The target was a DUF1840 domain-containing protein from Pseudomonadota. Its binding site was a mostly helical surface on which charged and polar side chains surrounded small hydrophobic patches. The binder was an antibody Fv with a heavy chain (HC) and a light chain (LC).

Target sequence: MLITFRCKAYANITMFGDVGLQMLKLMGHSETVPGAILANDVPQALEQLKAAVEVEKRKAANAEPENDSDEDAEPAISVNHRALPLIELLSAAVKEKCDVMWEST

Starting Fv sequence: VH: QVQLVQSGAEVKKPGASVKVSCKASGYTVTDSFMNWVRQAPGQGLEWMGDILLGEGLPQYDKKFQGRVTMTRDTSISTAYMELSRLRSDDTAVYYCARPIGYYYDFFGKLVWGQGTTVTVSS VL: DIQMTQSPSFLSASVGDRVTITCRASQGIGFILAWYQQKPEKAPKRLIYAASFLQSGVPSRFSGSGSGTEFTLTISSLQPEDFATYYCQQKSDGTWTFGQGTKLEIK

Residues were numbered sequentially along each chain, not by an antibody scheme. Binder residues carry the prefix HC or LC, and unprefixed residues belong to the target. All structures and outcomes were computed predictions, and none was tested experimentally.

In the starting model, HC F33 and the CDR-H2 loop gathered around V55, R58, K59 and N62, with salt bridges from HC D50 to R58 and from HC E55 to K59. CDR-H3 lay against E47 and Q48. LC F31 and LC F53 covered a patch formed by P43, L46, S91 and V94, while LC K91 paired with E47. Each design was built from, and compared with, the best one so far, termed the baseline.

## Design 1: HC Y104F

In the HC Y104F mutant, predicted target binding was preserved. The CDR-H3 tyrosine had rested against Q48, whereas the phenylalanine lay against A51. The hydroxyl therefore appeared dispensable, with the less polar ring finding a comparable contact nearby. The substitution was not carried forward.

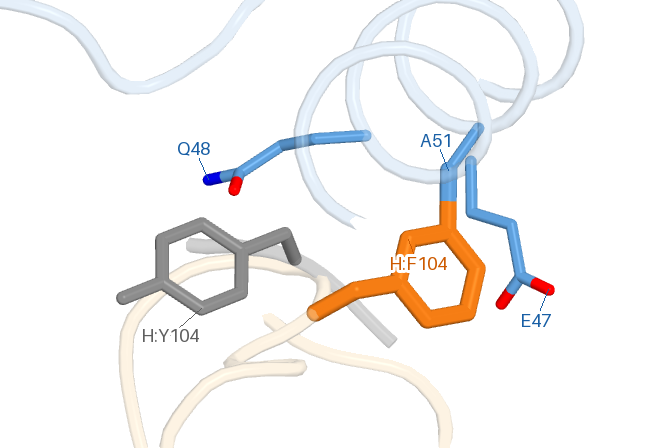
HC Y104F with target E47, Q48 and A51; close-ups show the old side chain in gray, the new one in orange and target residues in blue. Dashes in these pictures mark polar contacts in a single prediction; the text counts only contacts that most of the models share.

## Design 2: HC F107Y and LC I32Q/G94S

Owing to HC F107Y and LC I32Q/G94S, the modelled complex strengthened. In CDR-L3, LC S94 formed a hydrogen bond to E54, which the glycine had only grazed. HC residue 107 remained in marginal contact with Q44, as did LC residue 32 with K50. The pose also shifted: HC F33 gained contact with E54 and HC L52 with R58, while HC L57 lost K59 and LC F31 lost L46 and S91.

Offering a hydroxyl to a carboxylate was a plausible source of the gain, but this design could not separate the substitutions. All three entered the baseline.

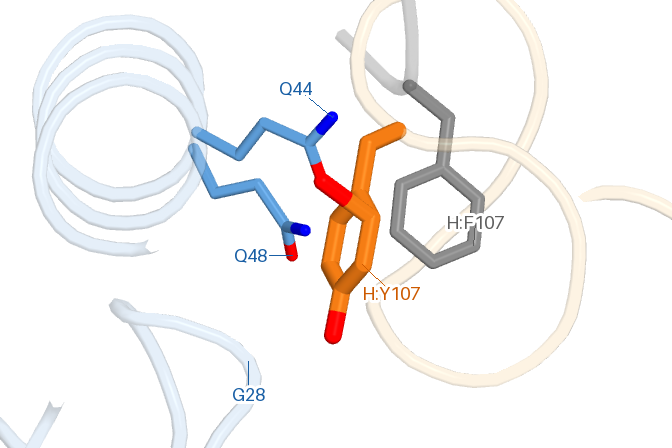
HC F107Y with target G28, Q44 and Q48.

## Design 3: HC L52I

HC L52I was evaluated next, and the resulting Fv was a tighter predicted binder than the baseline. The CDR-H2 leucine had contacted V55, R58 and K59, and the isoleucine kept only V55 and R58. Meanwhile, HC L57 recovered K59 and LC F31 recovered L46. Moving the side-chain branch closer to the backbone may have let the surrounding loops seat better without sacrificing hydrophobic cover of V55. The substitution was retained.

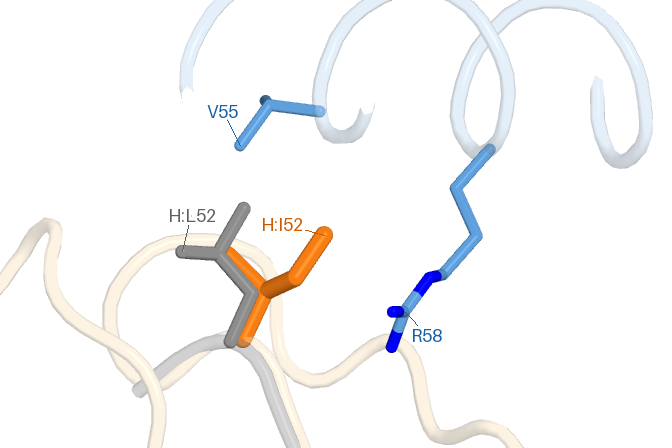
HC L52I with target V55 and R58, with the old binder superposed on the new pose.

## Design 4: LC S94G

For the LC S94G variant, binding was expected to be weaker than the baseline's. The serine had both packed against E54 and hydrogen-bonded to it, whereas glycine made no lasting target contact. This reversion isolated one change from Design 2 and supported a contribution from the serine side chain, which was kept.

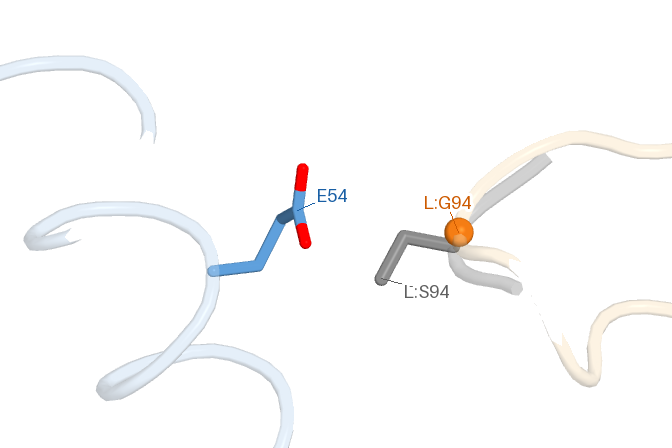
LC S94G with target E54.

## Design 5: HC D50W

In the HC D50W mutant, predicted binding was greatly diminished. The CDR-H2 aspartate had formed a salt bridge with R58, and the variant could not be placed reliably on the target. Tryptophan removed the complementary charge and probably crowded an arginine already enclosed by HC side chains, although no dependable structure was available to confirm this. The baseline was unchanged.

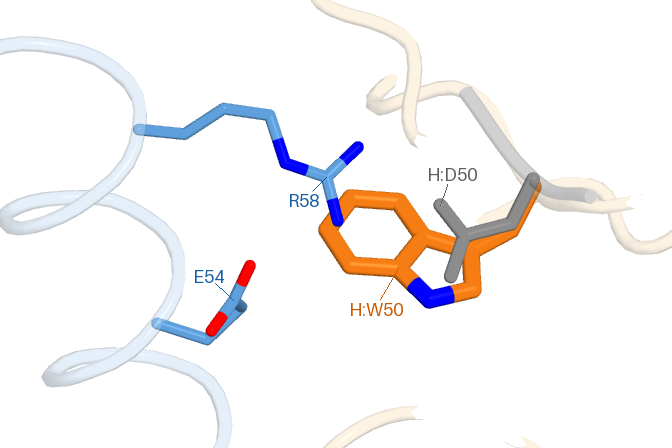
HC D50W with target E54 and R58, with the variant superposed on the earlier design's pose.

## Design 6: HC D50E/Y107W and LC S52D/K91N

With HC D50E/Y107W and LC S52D/K91N, the modelled complex weakened sharply. In the baseline, HC D50 and LC K91 had formed salt bridges with R58 and E47, respectively, LC S52 had hydrogen-bonded to K97, and HC Y107 had brushed Q44. The variant yielded no trustworthy pose.

Several polar contacts were put at risk together, so the loss could not be assigned to any one substitution. In particular, it did not establish whether the longer glutamate alone could replace HC D50. None of the changes was kept.

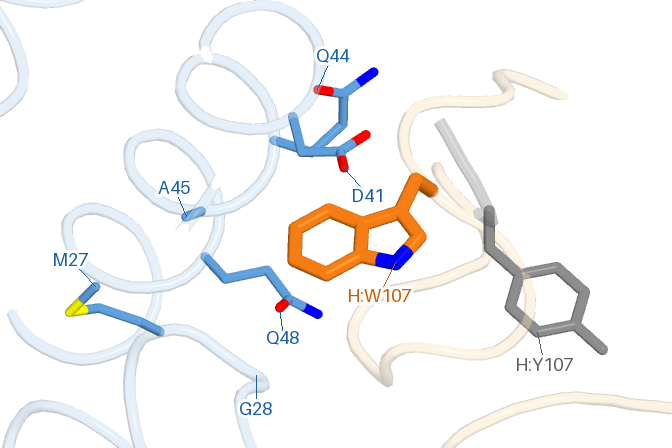
HC Y107W with target M27, G28, D41, Q44, A45 and Q48.

## Design 7: LC A50W

The substitution under evaluation was LC A50W, and it gave a looser predicted binder than the baseline. The CDR-L2 alanine had contacted only P43. Tryptophan reached P43, L46, E47 and V94 and hydrogen-bonded to E47, but LC F31 lost L46 and V94 while gaining K95. The indole apparently competed for a hydrophobic patch that the phenylalanine already covered, so extra contacts at one position came at a cost to another. Alanine was retained.

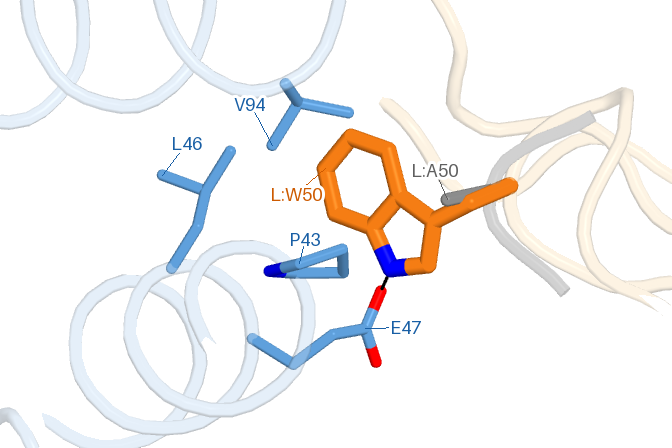
LC A50W with target P43, L46, E47 and V94.

## Design 8: LC Q32K

For the LC Q32K variant, binding was expected to be far weaker than the baseline's. The CDR-L1 glutamine had been in faint contact with K50, and no reliable binding mode emerged for the lysine variant. Repulsion between neighbouring positive charges was a reasonable inference, since uncharged isoleucine and glutamine had both been accommodated here. The substitution was discarded.

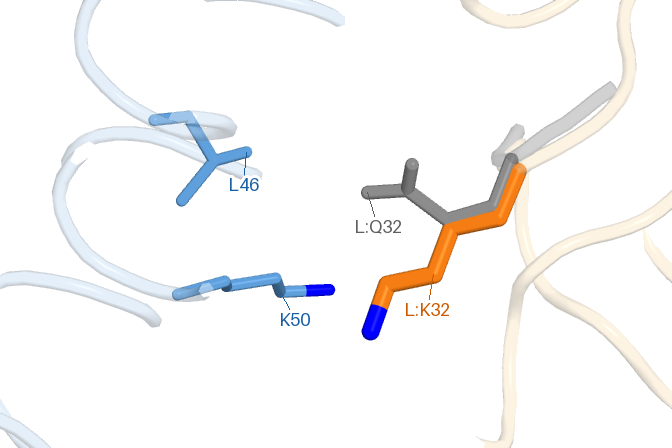
LC Q32K with target L46 and K50, with the variant superposed on the earlier design's pose.

## Design 9: HC P58D

In the HC P58D mutant, predicted binding was diminished. Proline and aspartate each made only glancing contact with R58, so the added negative charge produced no salt bridge. The contacts did not explain the loss, although proline may have helped hold CDR-H2 in shape. It stayed in the baseline.

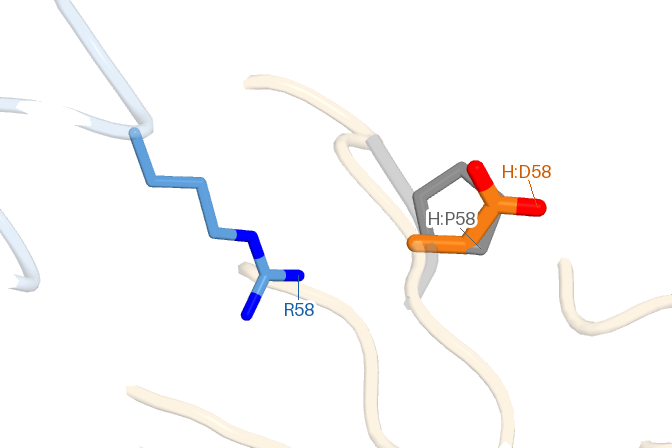
HC P58D with target R58, with the old binder superposed on the new pose.

## Design 10: HC I52L/Y102V and LC W96S

Owing to HC I52L/Y102V and LC W96S, the modelled complex weakened. The restored HC L52 again reached K59 as well as V55 and R58, while HC V102 lost the tyrosine's packing against Q48. LC residue 96 had no persistent target contact in either form. The pose shifted, separating LC F31 from L46 and V94 and breaking the salt bridge between LC K91 and E47.

The result agreed with the preference for isoleucine in Design 3, but removing the aromatic side chains could also have contributed. The baseline was retained.

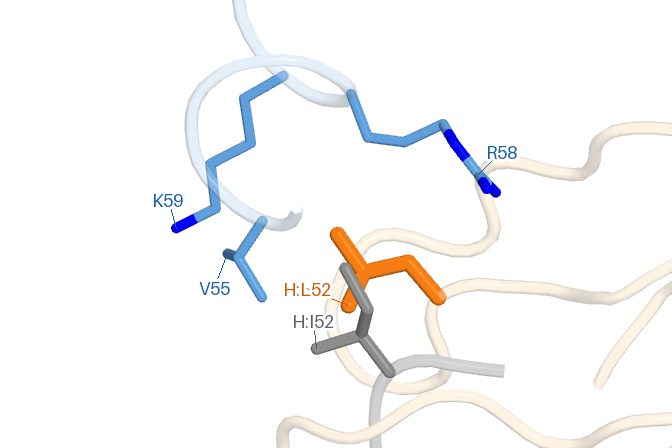
HC I52L with target V55, R58 and K59.

## Design 11: HC Y104F/F106S/L110I and LC K91Y

HC Y104F/F106S/L110I and LC K91Y were evaluated together, and the resulting Fv was a tighter predicted binder than the baseline. HC F106 had by then been lying against D41, a contact that serine did not maintain. HC residues 104 and 110 made no consistent target contact before or after. LC Y91 packed against E47 in place of the lysine's salt bridge, and LC S94 lost its hydrogen bond to E54.

These changes, mostly losses, did not account for the improvement. They did indicate that neither polar interaction was essential in this background. All four substitutions were carried forward.

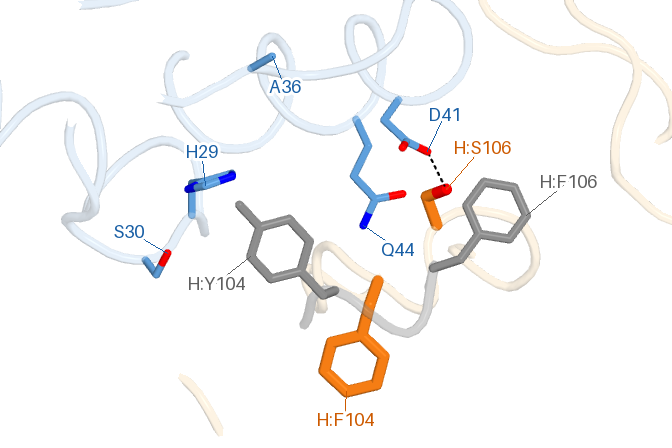
HC Y104F/F106S with target H29, S30, A36, D41 and Q44.

## Design 12: LC G30D

For the LC G30D variant, binding was expected to be stronger than the baseline's. The CDR-L1 glycine had not engaged the target consistently, whereas aspartate formed a salt bridge with K95. The adjacent LC F31 also gained packing against K95 without giving up other contacts. The carboxylate may have held the lysine where its aliphatic stem could meet the ring, extending the existing patch. The substitution joined the baseline.

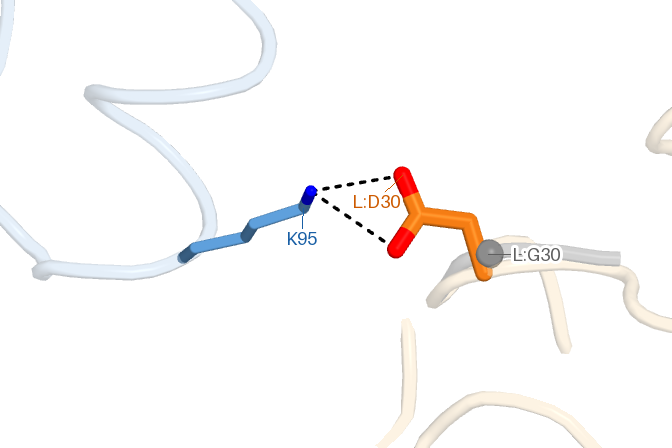
LC G30D with target K95.

## Design 13: HC Y103V

In the HC Y103V mutant, predicted binding was preserved. The CDR-H3 tyrosine had no stable target contact, and valine only skimmed G28. The aromatic ring thus seemed to contribute little at this position. The baseline was left as it was.

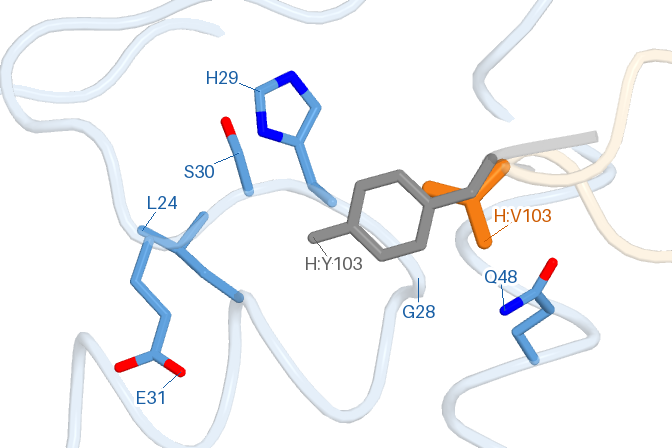
HC Y103V with target L24, G28, H29, S30, E31 and Q48.

## Design 14: HC Y103N and LC A50V/Y91V

With HC Y103N and LC A50V/Y91V, the modelled complex weakened. HC N103 gained packing against G28, and LC V50 reached V94 in addition to P43, but LC V91 lost the tyrosine's contact with E47. That glutamate instead formed a salt bridge with LC R46 and lay against LC Y49, while the hydrogen bond from LC S94 to E54 returned.

Loss of the LC Y91 ring or extra bulk at LC position 50 may have outweighed these gains, though neither effect was isolated. The substitutions were dropped.

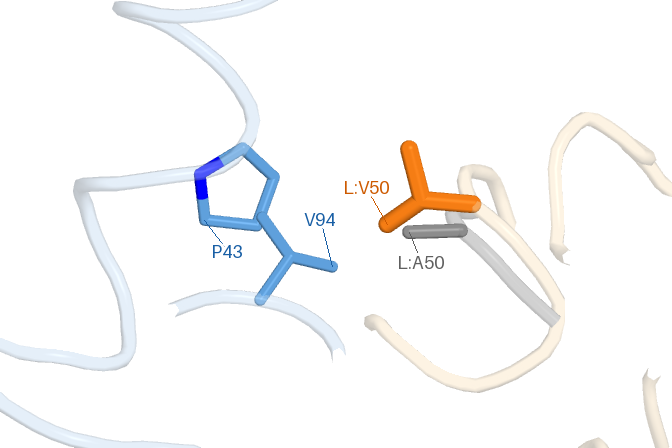
LC A50V with target P43 and V94.

## Design 15: HC Q59W/Y102L/Y103S and LC Q32E

Evaluation of HC Q59W/Y102L/Y103S and LC Q32E gave an Fv predicted to bind about as tightly as the baseline. HC W59 lay against R58 as glutamine had, HC residue 102 stayed marginal to Q48, and HC S103 lightly touched Q44 and Q48. LC Q32 had by then been hydrogen-bonded to K50; glutamate made this a salt bridge but also sat close to the negatively charged E47. Backbone hydrogen bonds linked HC Y107 and HC G108 to Q44, and LC S94 again bonded to E54.

Repulsion from E47 may have offset the new attractions, although the simultaneous changes left this uncertain. The design was not adopted.

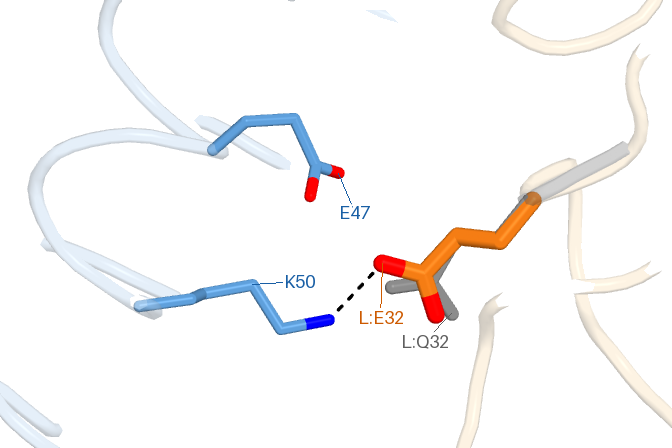
LC Q32E with target E47 and K50.

## Design 16: HC G101H and LC F31H/Y49I/F53H

For the variant carrying HC G101H and LC F31H/Y49I/F53H, binding was expected to be far weaker than the baseline's. LC F31 had covered L46, S91, V94 and K95, of which histidine kept only K95. LC H53 retained P43 and K97 but lost N40 and V94. The framework residue LC Y49 had rested on P43, whereas isoleucine merely grazed P43 and Q44. The salt bridge from LC D30 to K95 also disappeared.

Closer contact between HC H101 and Q48 and a backbone hydrogen bond from HC G108 to Q44 did not compensate. Smaller and, in the case of histidine, more polar side chains probably left the hydrophobic patch poorly covered, though individual effects were unresolved. The substitutions were rejected.

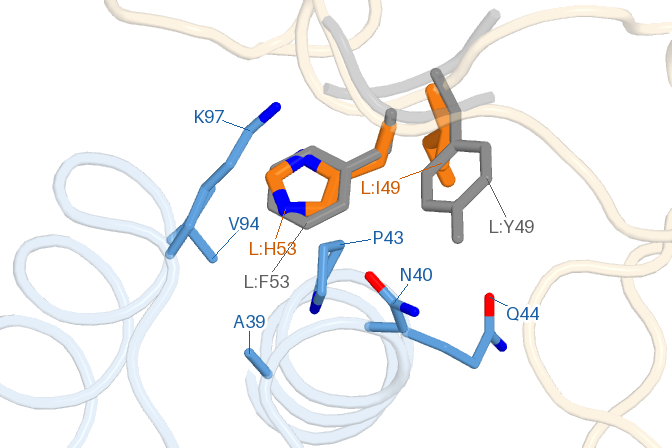
LC Y49I/F53H with target A39, N40, P43, Q44, V94 and K97.

## Final design and interface preferences

Design 12 was the best overall, with a confidently modelled interface and far stronger predicted binding than the starting Fv. It carried HC L52I/Y104F/F106S/F107Y/L110I and LC G30D/I32Q/K91Y/G94S.

Final Fv sequence: VH: QVQLVQSGAEVKKPGASVKVSCKASGYTVTDSFMNWVRQAPGQGLEWMGDIILGEGLPQYDKKFQGRVTMTRDTSISTAYMELSRLRSDDTAVYYCARPIGYYFDSYGKIVWGQGTTVTVSS VL: DIQMTQSPSFLSASVGDRVTITCRASQGIDFQLAWYQQKPEKAPKRLIYAASFLQSGVPSRFSGSGSGTEFTLTISSLQPEDFATYYCQQYSDSTWTFGQGTKLEIK

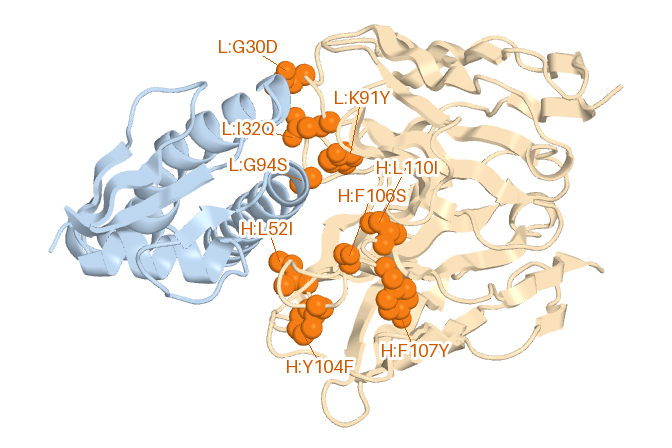
The final complex, with the target in pale blue, the binder in pale orange and side chains that differ from the start as orange spheres.

The predictions favored a binder anchored on two regions. Around V55 and R58, they favored a salt-bridging aspartate at HC 50, isoleucine over leucine at HC 52, and proline over aspartate at HC 58, with HC F33 and HC L57 supplying further packing. Over P43, L46 and V94, they favored the aromatic set of LC F31, LC Y49 and LC F53, with a small alanine at LC 50 leaving it room.

Around these regions, the preferred side chains complemented the target's charges: aspartate at LC 30 for K95, glutamine at LC 32 for K50, and serine at LC 94 beside E54, although its hydrogen bond came and went. LC S52 bonded to K97 and LC Y91 lay against E47, but neither was tested alone. HC positions 103 and 104 in CDR-H3 tolerated substitution.

The predictions disfavored a positive charge facing K50, tryptophan at position 50 of either chain, and the combination that replaced the LC aromatic set. On the whole, they favored adding a compatible contact beside existing packing over gaining contacts by displacing it.